Biochemist: The target is (R)-mandelonitrile lyase, with this sequence: MWASNGDINASGGLVTFEPGARSAWHTHPYGQYLMVTSGVGLIQEWGKPIREIHPGDVVWCPPDVKHWHGASPATAMTHLAVTGTVDGKNAEWLEKVTDDQYNDR

The starting nanobody, numbered sequentially along its chain, is: DVQLVESGGGLVQAGGSLRLSCAASGFTADYYQDYWGRQAPGKGREWVSGIGQYRGTPAYASSVKGRFTISRDNAKNTLYLQMNNLKPEDTALYYCARDDLDEIGISVDEYWGQGTQVTVSS

The two are predicted to dock like this:
């Protein structure tokens, strides 16, 4: 995991979601790459269907696109996140992802 | 000791307007999302509108979009809901809430105010 600095305006982290866990709906004002390292992940852009993501997949989350990501119900999921970060800020957290939204697959 | 205190409810005729306020105190989480909910008699809680911590990005339930406006004054630690063109079906106890998040956006704790009654007569 690393924080942004004056020369690289991105932070990085290895993130693990437990089975069934997921983030709030959110945006990344400066964008984010996700690189799945293990498990089966789920990701959804607002207004689009949920997608599975698998080890080796690289996902670009464009600036200002509302989305969530997390693990499938059956397995944990780990990904590297490389997130555009300015002044320690890289996300706009919004509402919870409801069980109905998560299970709409 | 965390606290959320709503005010600004009341009785208003259909088509009218109200502005709700929610004063927050005692919160220390680094990541959170503030929102308004409502509960009509005999019904479950309904999420109404939320606002992002960082950029203040608003979100609205479809039933209120275009009529309600959420905002926040960070200096006063106060959340607002401007409600315009009110309808009898907007009658409910309105409460503010804060959802504390961890650094990856997973909910840790959720807090609720006591609520302020809004009654819209036809």

Structural biologist: All the structures and binding effects here are computed, and would need experiments to confirm them.

Biochemist: What does G105L, in the binder's CDR3 loop, do?

Structural biologist: It is predicted to be very harmful, so the start remains the working design. G105 forms a backbone-to-backbone hydrogen bond with target A24, whereas the leucine variant cannot be placed reliably on the target. So close an approach probably leaves little room for a side chain.

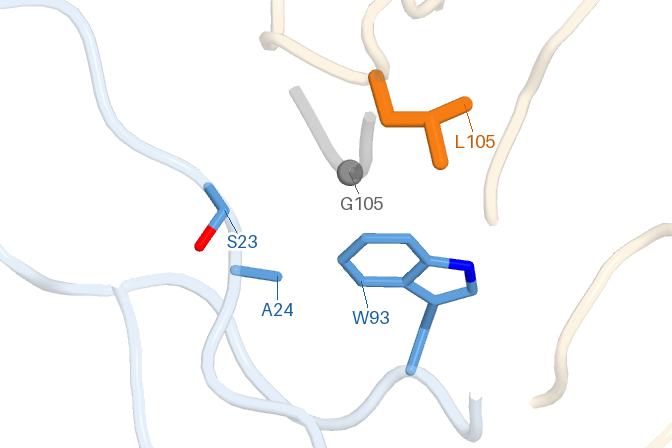
G105L beside target S23, A24 and W93, with the old side chain in gray, the new one in orange and target residues in blue. Here and below, any dashes link polar atoms that lie close in one sampled model; the text counts only contacts that most of the models share.

Biochemist: And Y31K, in CDR1?

Structural biologist: That variant is less likely to bind, by the model, and is dropped. Y31 rests against target W93, but with lysine no dependable complex emerges. A flexible, charged side chain may cover the tryptophan ring poorly.

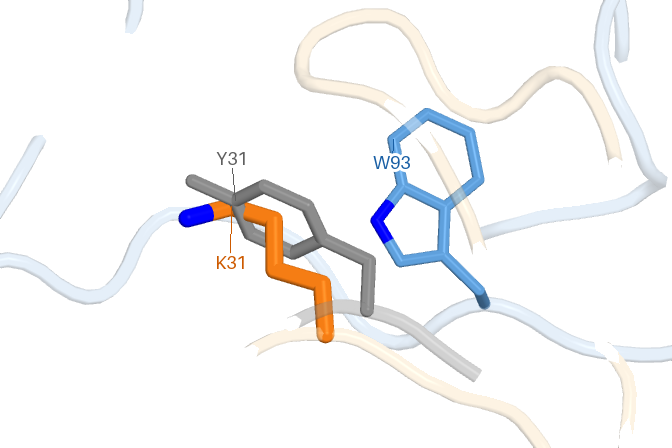
Y31K shown with target W93.

Biochemist: What about Y54G, in CDR2?

Structural biologist: It is predicted to be harmful, so tyrosine stays. Y54 lies against target P29 and K89, hydrogen-bonds to target Y30 and has a backbone hydrogen bond with target E92. Glycine leaves the binding arrangement uncertain, plausibly because it removes the ring and loosens the loop.

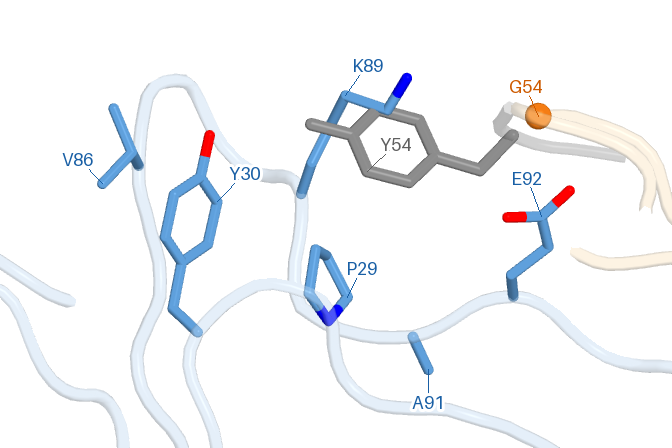
Y54G among target P29, Y30, K89 and E92.

Biochemist: How does G52S fare in the same loop?

Structural biologist: It is predicted to be harmless but no real help, and is not kept. Glycine only grazes target E92, W93 and L94, while serine touches E92 and hydrogen-bonds to it. Binder Y54 also gains contact with E92, but loses target P29, and binder G56 and T57 lose their backbone hydrogen bonds to E92. The changes seem to cancel.

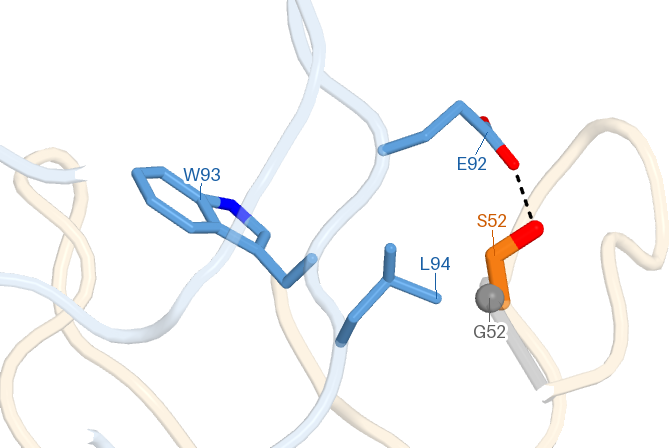
G52S next to target E92, W93 and L94.

Biochemist: What happens with L101D, in CDR3?

Structural biologist: By the model, binding becomes far less likely, and the edit is discarded. Leucine sits against target W93, and the aspartate variant has no convincing fit. Putting a carboxylate against that ring would sacrifice hydrophobic contact and strip water from a charge, which may explain it.

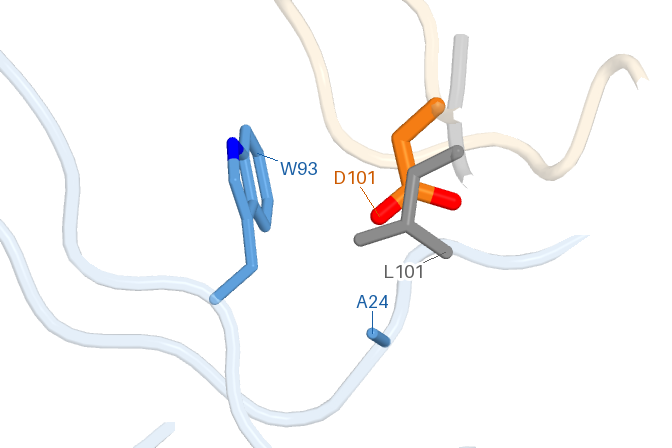
L101D near target A24 and W93.

Biochemist: And nearby D99Y?

Structural biologist: The model finds it about as likely to bind, so D99 stays. Aspartate only brushes target K96. Tyrosine lies along target E95 and K96 and hydrogen-bonds to their backbone and that of L94, while binder Q53 gains a backbone hydrogen bond with target E92. The contacts do not explain why this brings no benefit.

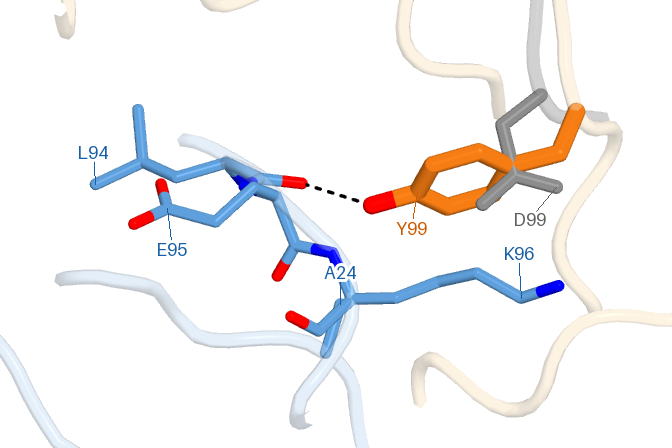
D99Y with target A24, L94, E95 and K96.

Biochemist: What does the step to G56R do in CDR2?

Structural biologist: The prediction is that it is harmful, and glycine is retained. G56 has a backbone hydrogen bond with target E92, but with arginine the binder's placement is unclear. The loop may need glycine's small size or backbone freedom to wrap around that glutamate.

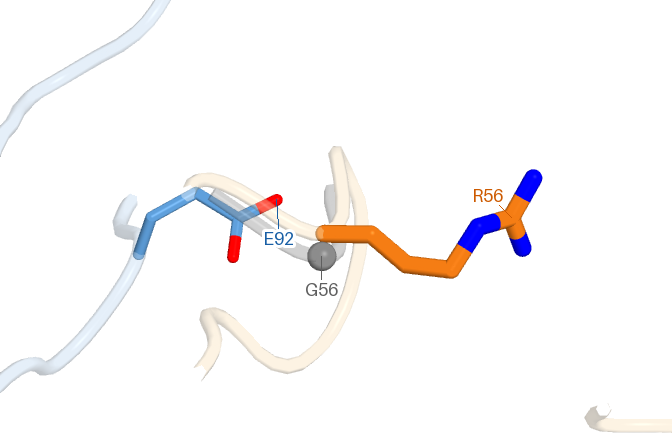
G56R beside target E92.

Biochemist: How about Y54R?

Structural biologist: It makes binding less likely, by the model, and is set aside. No trustworthy arrangement replaces the tyrosine's contacts with target P29, Y30, K89 and E92. Since both glycine and arginine fall short, I infer that the aromatic ring matters and sheer length cannot replace it.

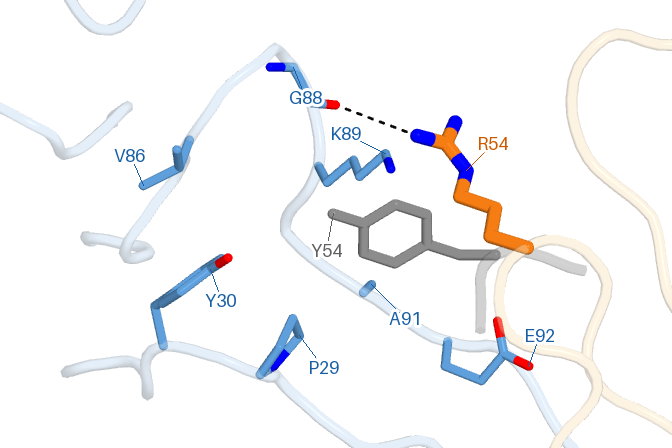
Y54R among target P29, Y30, K89 and E92.

Biochemist: What about Q33Y, in CDR1?

Structural biologist: This edit is predicted to be very helpful, and it enters the working design. Glutamine touches target L94, whereas tyrosine spans both L94 and E95, although binder framework residue W47 loses its contact with E95. A broad, rigid ring probably covers this target strand better than a flexible amide.

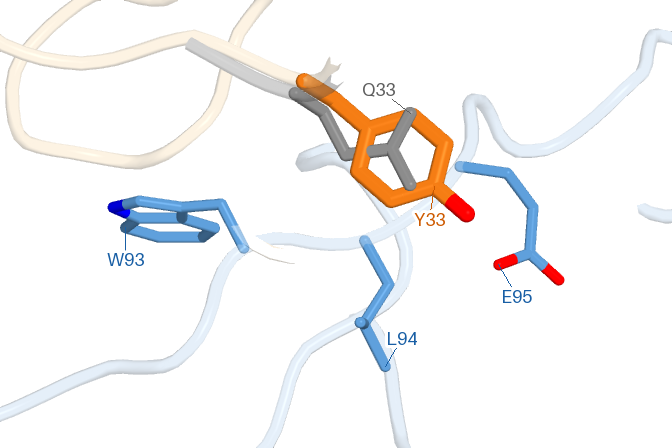
Q33Y alongside target W93, L94 and E95.

Biochemist: And Y31V on that background?

Structural biologist: It is predicted to be harmless, with no clear gain, so Y31 remains. Valine still meets target W93. Binder W47 regains target E95, while binder Y54 loses its backbone hydrogen bond, and T57 its packing, with target E92. Taken with the lysine result, this suggests that position 31 needs a hydrophobic surface, though not necessarily a ring.

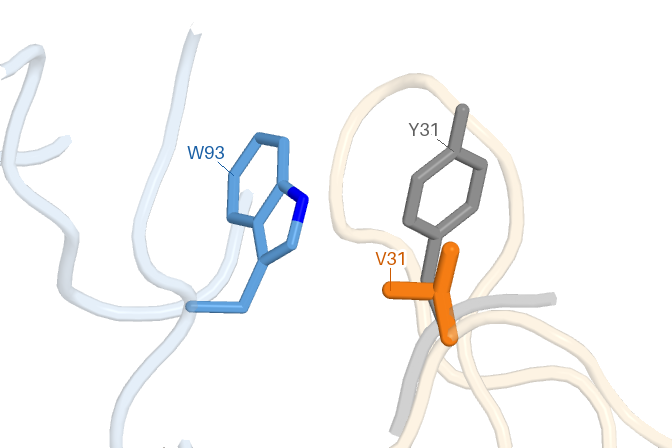
Y31V shown with target W93.

Biochemist: What comes of L101Y, in CDR3?

Structural biologist: The variant is more likely to bind, by the model, and becomes the working design. Tyrosine keeps leucine's contact with target W93, reaches target A24 and K96, and hydrogen-bonds to the backbone of target L94 and K96. Binder D99 gains a salt bridge with K96, and binder S107 settles against that lysine. These gains apparently outweigh losing Y54's backbone bond and T57's packing with target E92. Tyrosine seems to suit the site by pairing a nonpolar ring with a polar tip.

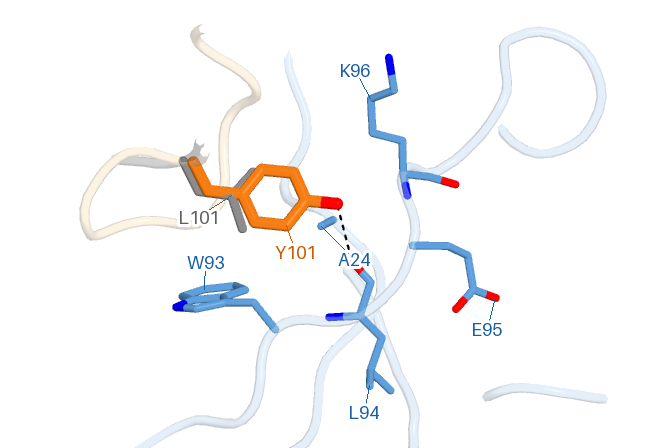
L101Y amid target A24, W93, L94 and K96.

Biochemist: What if that position then takes Y101K?

Structural biologist: That is predicted to be very harmful, so Y101 is kept. Lysine still touches target A24 and W93 and bonds to the backbone of target L94. However, it no longer engages target K96, which also loses its salt bridge with binder D99 and its contact with S107. Repulsion between the lysines may contribute.

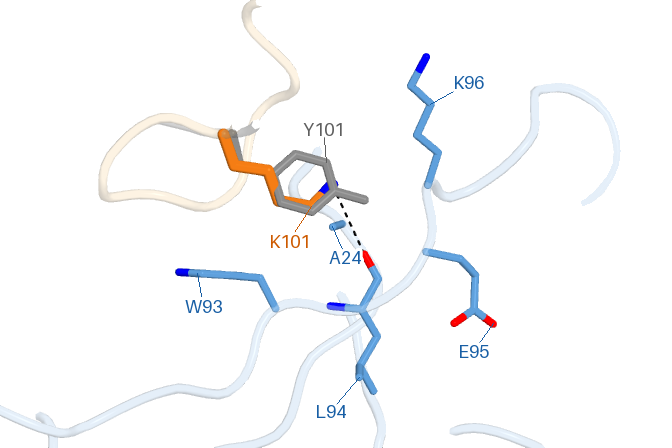
Y101K amid target A24, W93, L94 and K96.

Biochemist: How does G105H turn out?

Structural biologist: The model makes it far less likely to bind, and it is dropped. Glycine's backbone bond with target A24 gives way to a complex too uncertain to interpret. Histidine and leucine differ chemically yet fare alike, which points to bulk or backbone shape as the problem.

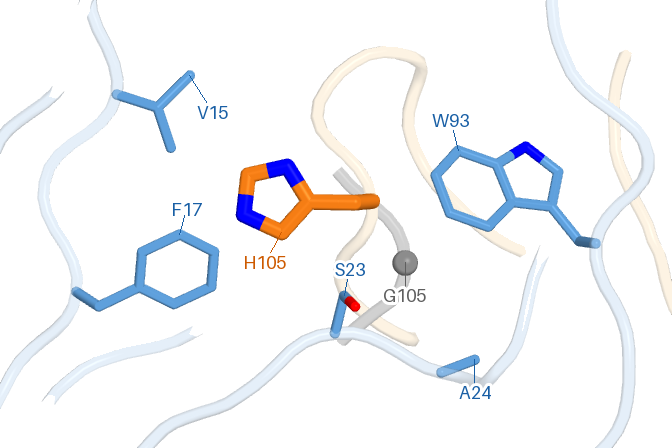
G105H near target F17, S23, A24 and W93.

Biochemist: And Y33R, back in CDR1?

Structural biologist: It is predicted to be very harmful, leaving Y33 in place. Tyrosine covers target L94 and E95, while the arginine variant finds no reliable position. One might expect arginine to pair with the glutamate, but covering the leucine with an uncharged side chain appears to matter more.

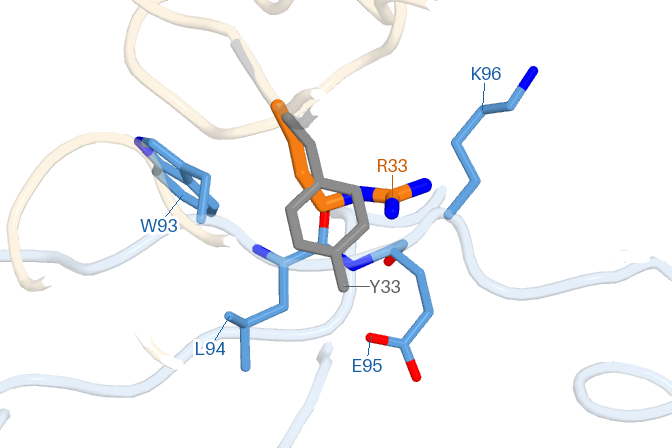
Y33R alongside target W93, L94, E95 and K96.

Biochemist: What does I104Y do in CDR3?

Structural biologist: Binding is about equally likely, by the model, and isoleucine stays. I104 contacts target V15 and F17, whereas tyrosine contacts only V15. Its larger surface may make up for losing F17.

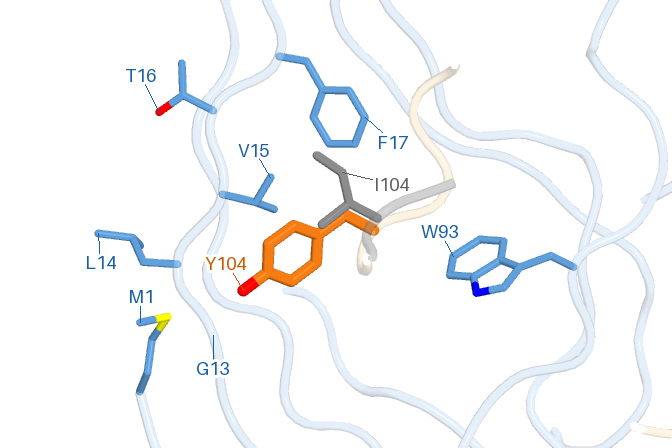
I104Y with target V15, T16, F17 and W93.

Biochemist: What about Q53D, in CDR2?

Structural biologist: It is predicted to be helpful and joins the working design. Glutamine hardly reaches target E92 and W93. Aspartate nestles against W93 and hydrogen-bonds to its backbone through both main chain and side chain. Binder Y54 gains contact with target A91, while binder R55 stops packing against E92. The shorter side chain may let the loop draw closer to the strand.

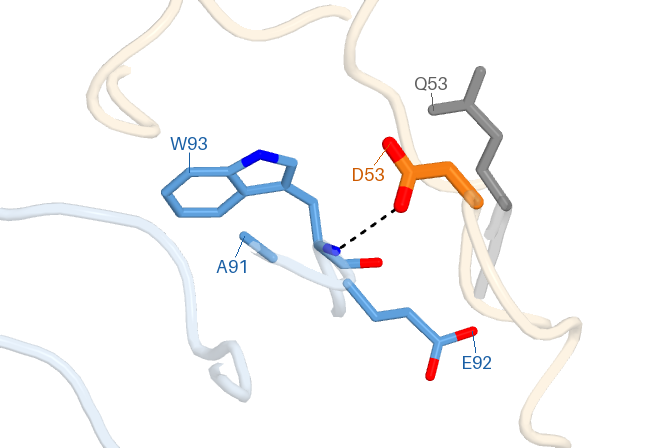
Q53D next to target A91, E92 and W93.

Biochemist: And the step to Y101R?

Structural biologist: By the model, that variant is far less likely to bind, so tyrosine is retained. Arginine keeps only the hydrogen bond to the backbone of target L94. The contacts with target A24, W93 and K96 disappear, and binder D99 no longer packs against K96. As with aspartate and lysine, a charged side chain seems ill suited here.

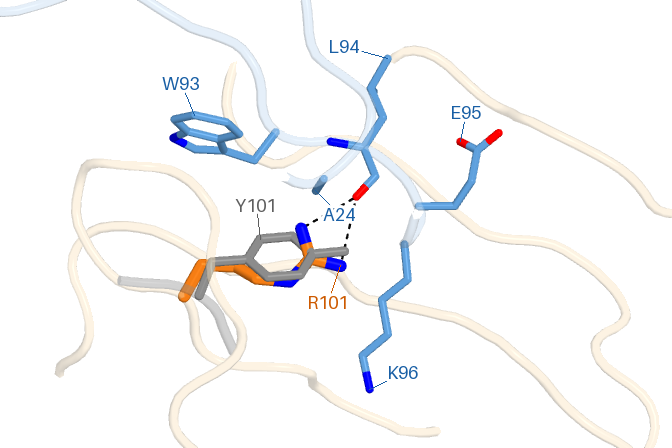
Y101R amid target A24, W93, L94 and K96.

Biochemist: Which design comes out best overall?

Structural biologist: The one carrying Q33Y+Q53D+L101Y. It is far more likely to bind than the start, by the model, and its interface is predicted with confidence. Its sequence is: DVQLVESGGGLVQAGGSLRLSCAASGFTADYYYDYWGRQAPGKGREWVSGIGDYRGTPAYASSVKGRFTISRDNAKNTLYLQMNNLKPEDTALYYCARDDYDEIGISVDEYWGQGTQVTVSS

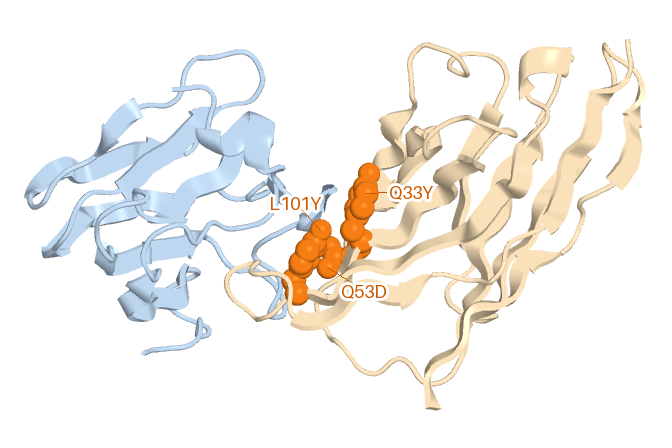
The whole final complex, with the target in pale blue, the binder in pale orange and the side chains of Q33Y+Q53D+L101Y as orange spheres.

Biochemist: So what does this target want from a binder?

Structural biologist: The predictions favor covering the target's stretch from E92 to K96 while hydrogen-bonding to its backbone. On the binder, that means tyrosine at 33 over target L94 and E95, tyrosine at 101 among target A24, W93 and K96, and aspartate at 53 against target W93. They also favor tyrosine at binder position 54, near target P29 and K89.

There is more latitude at binder position 31, where tyrosine or valine meets target W93, and at 104, where isoleucine or tyrosine meets target V15. Modelled salt bridges join binder R55 to target D64, and binder D99 and E110 to target K96, though no step isolates their worth.

The predictions argue against bulky replacements for binder G56 and G105, glycine at 54, positive charges at 31, 33 or 54, and either charge at 101. Extra contacts alone are not enough, as G52S and D99Y show: both add some, yet neither makes predicted binding appreciably more likely.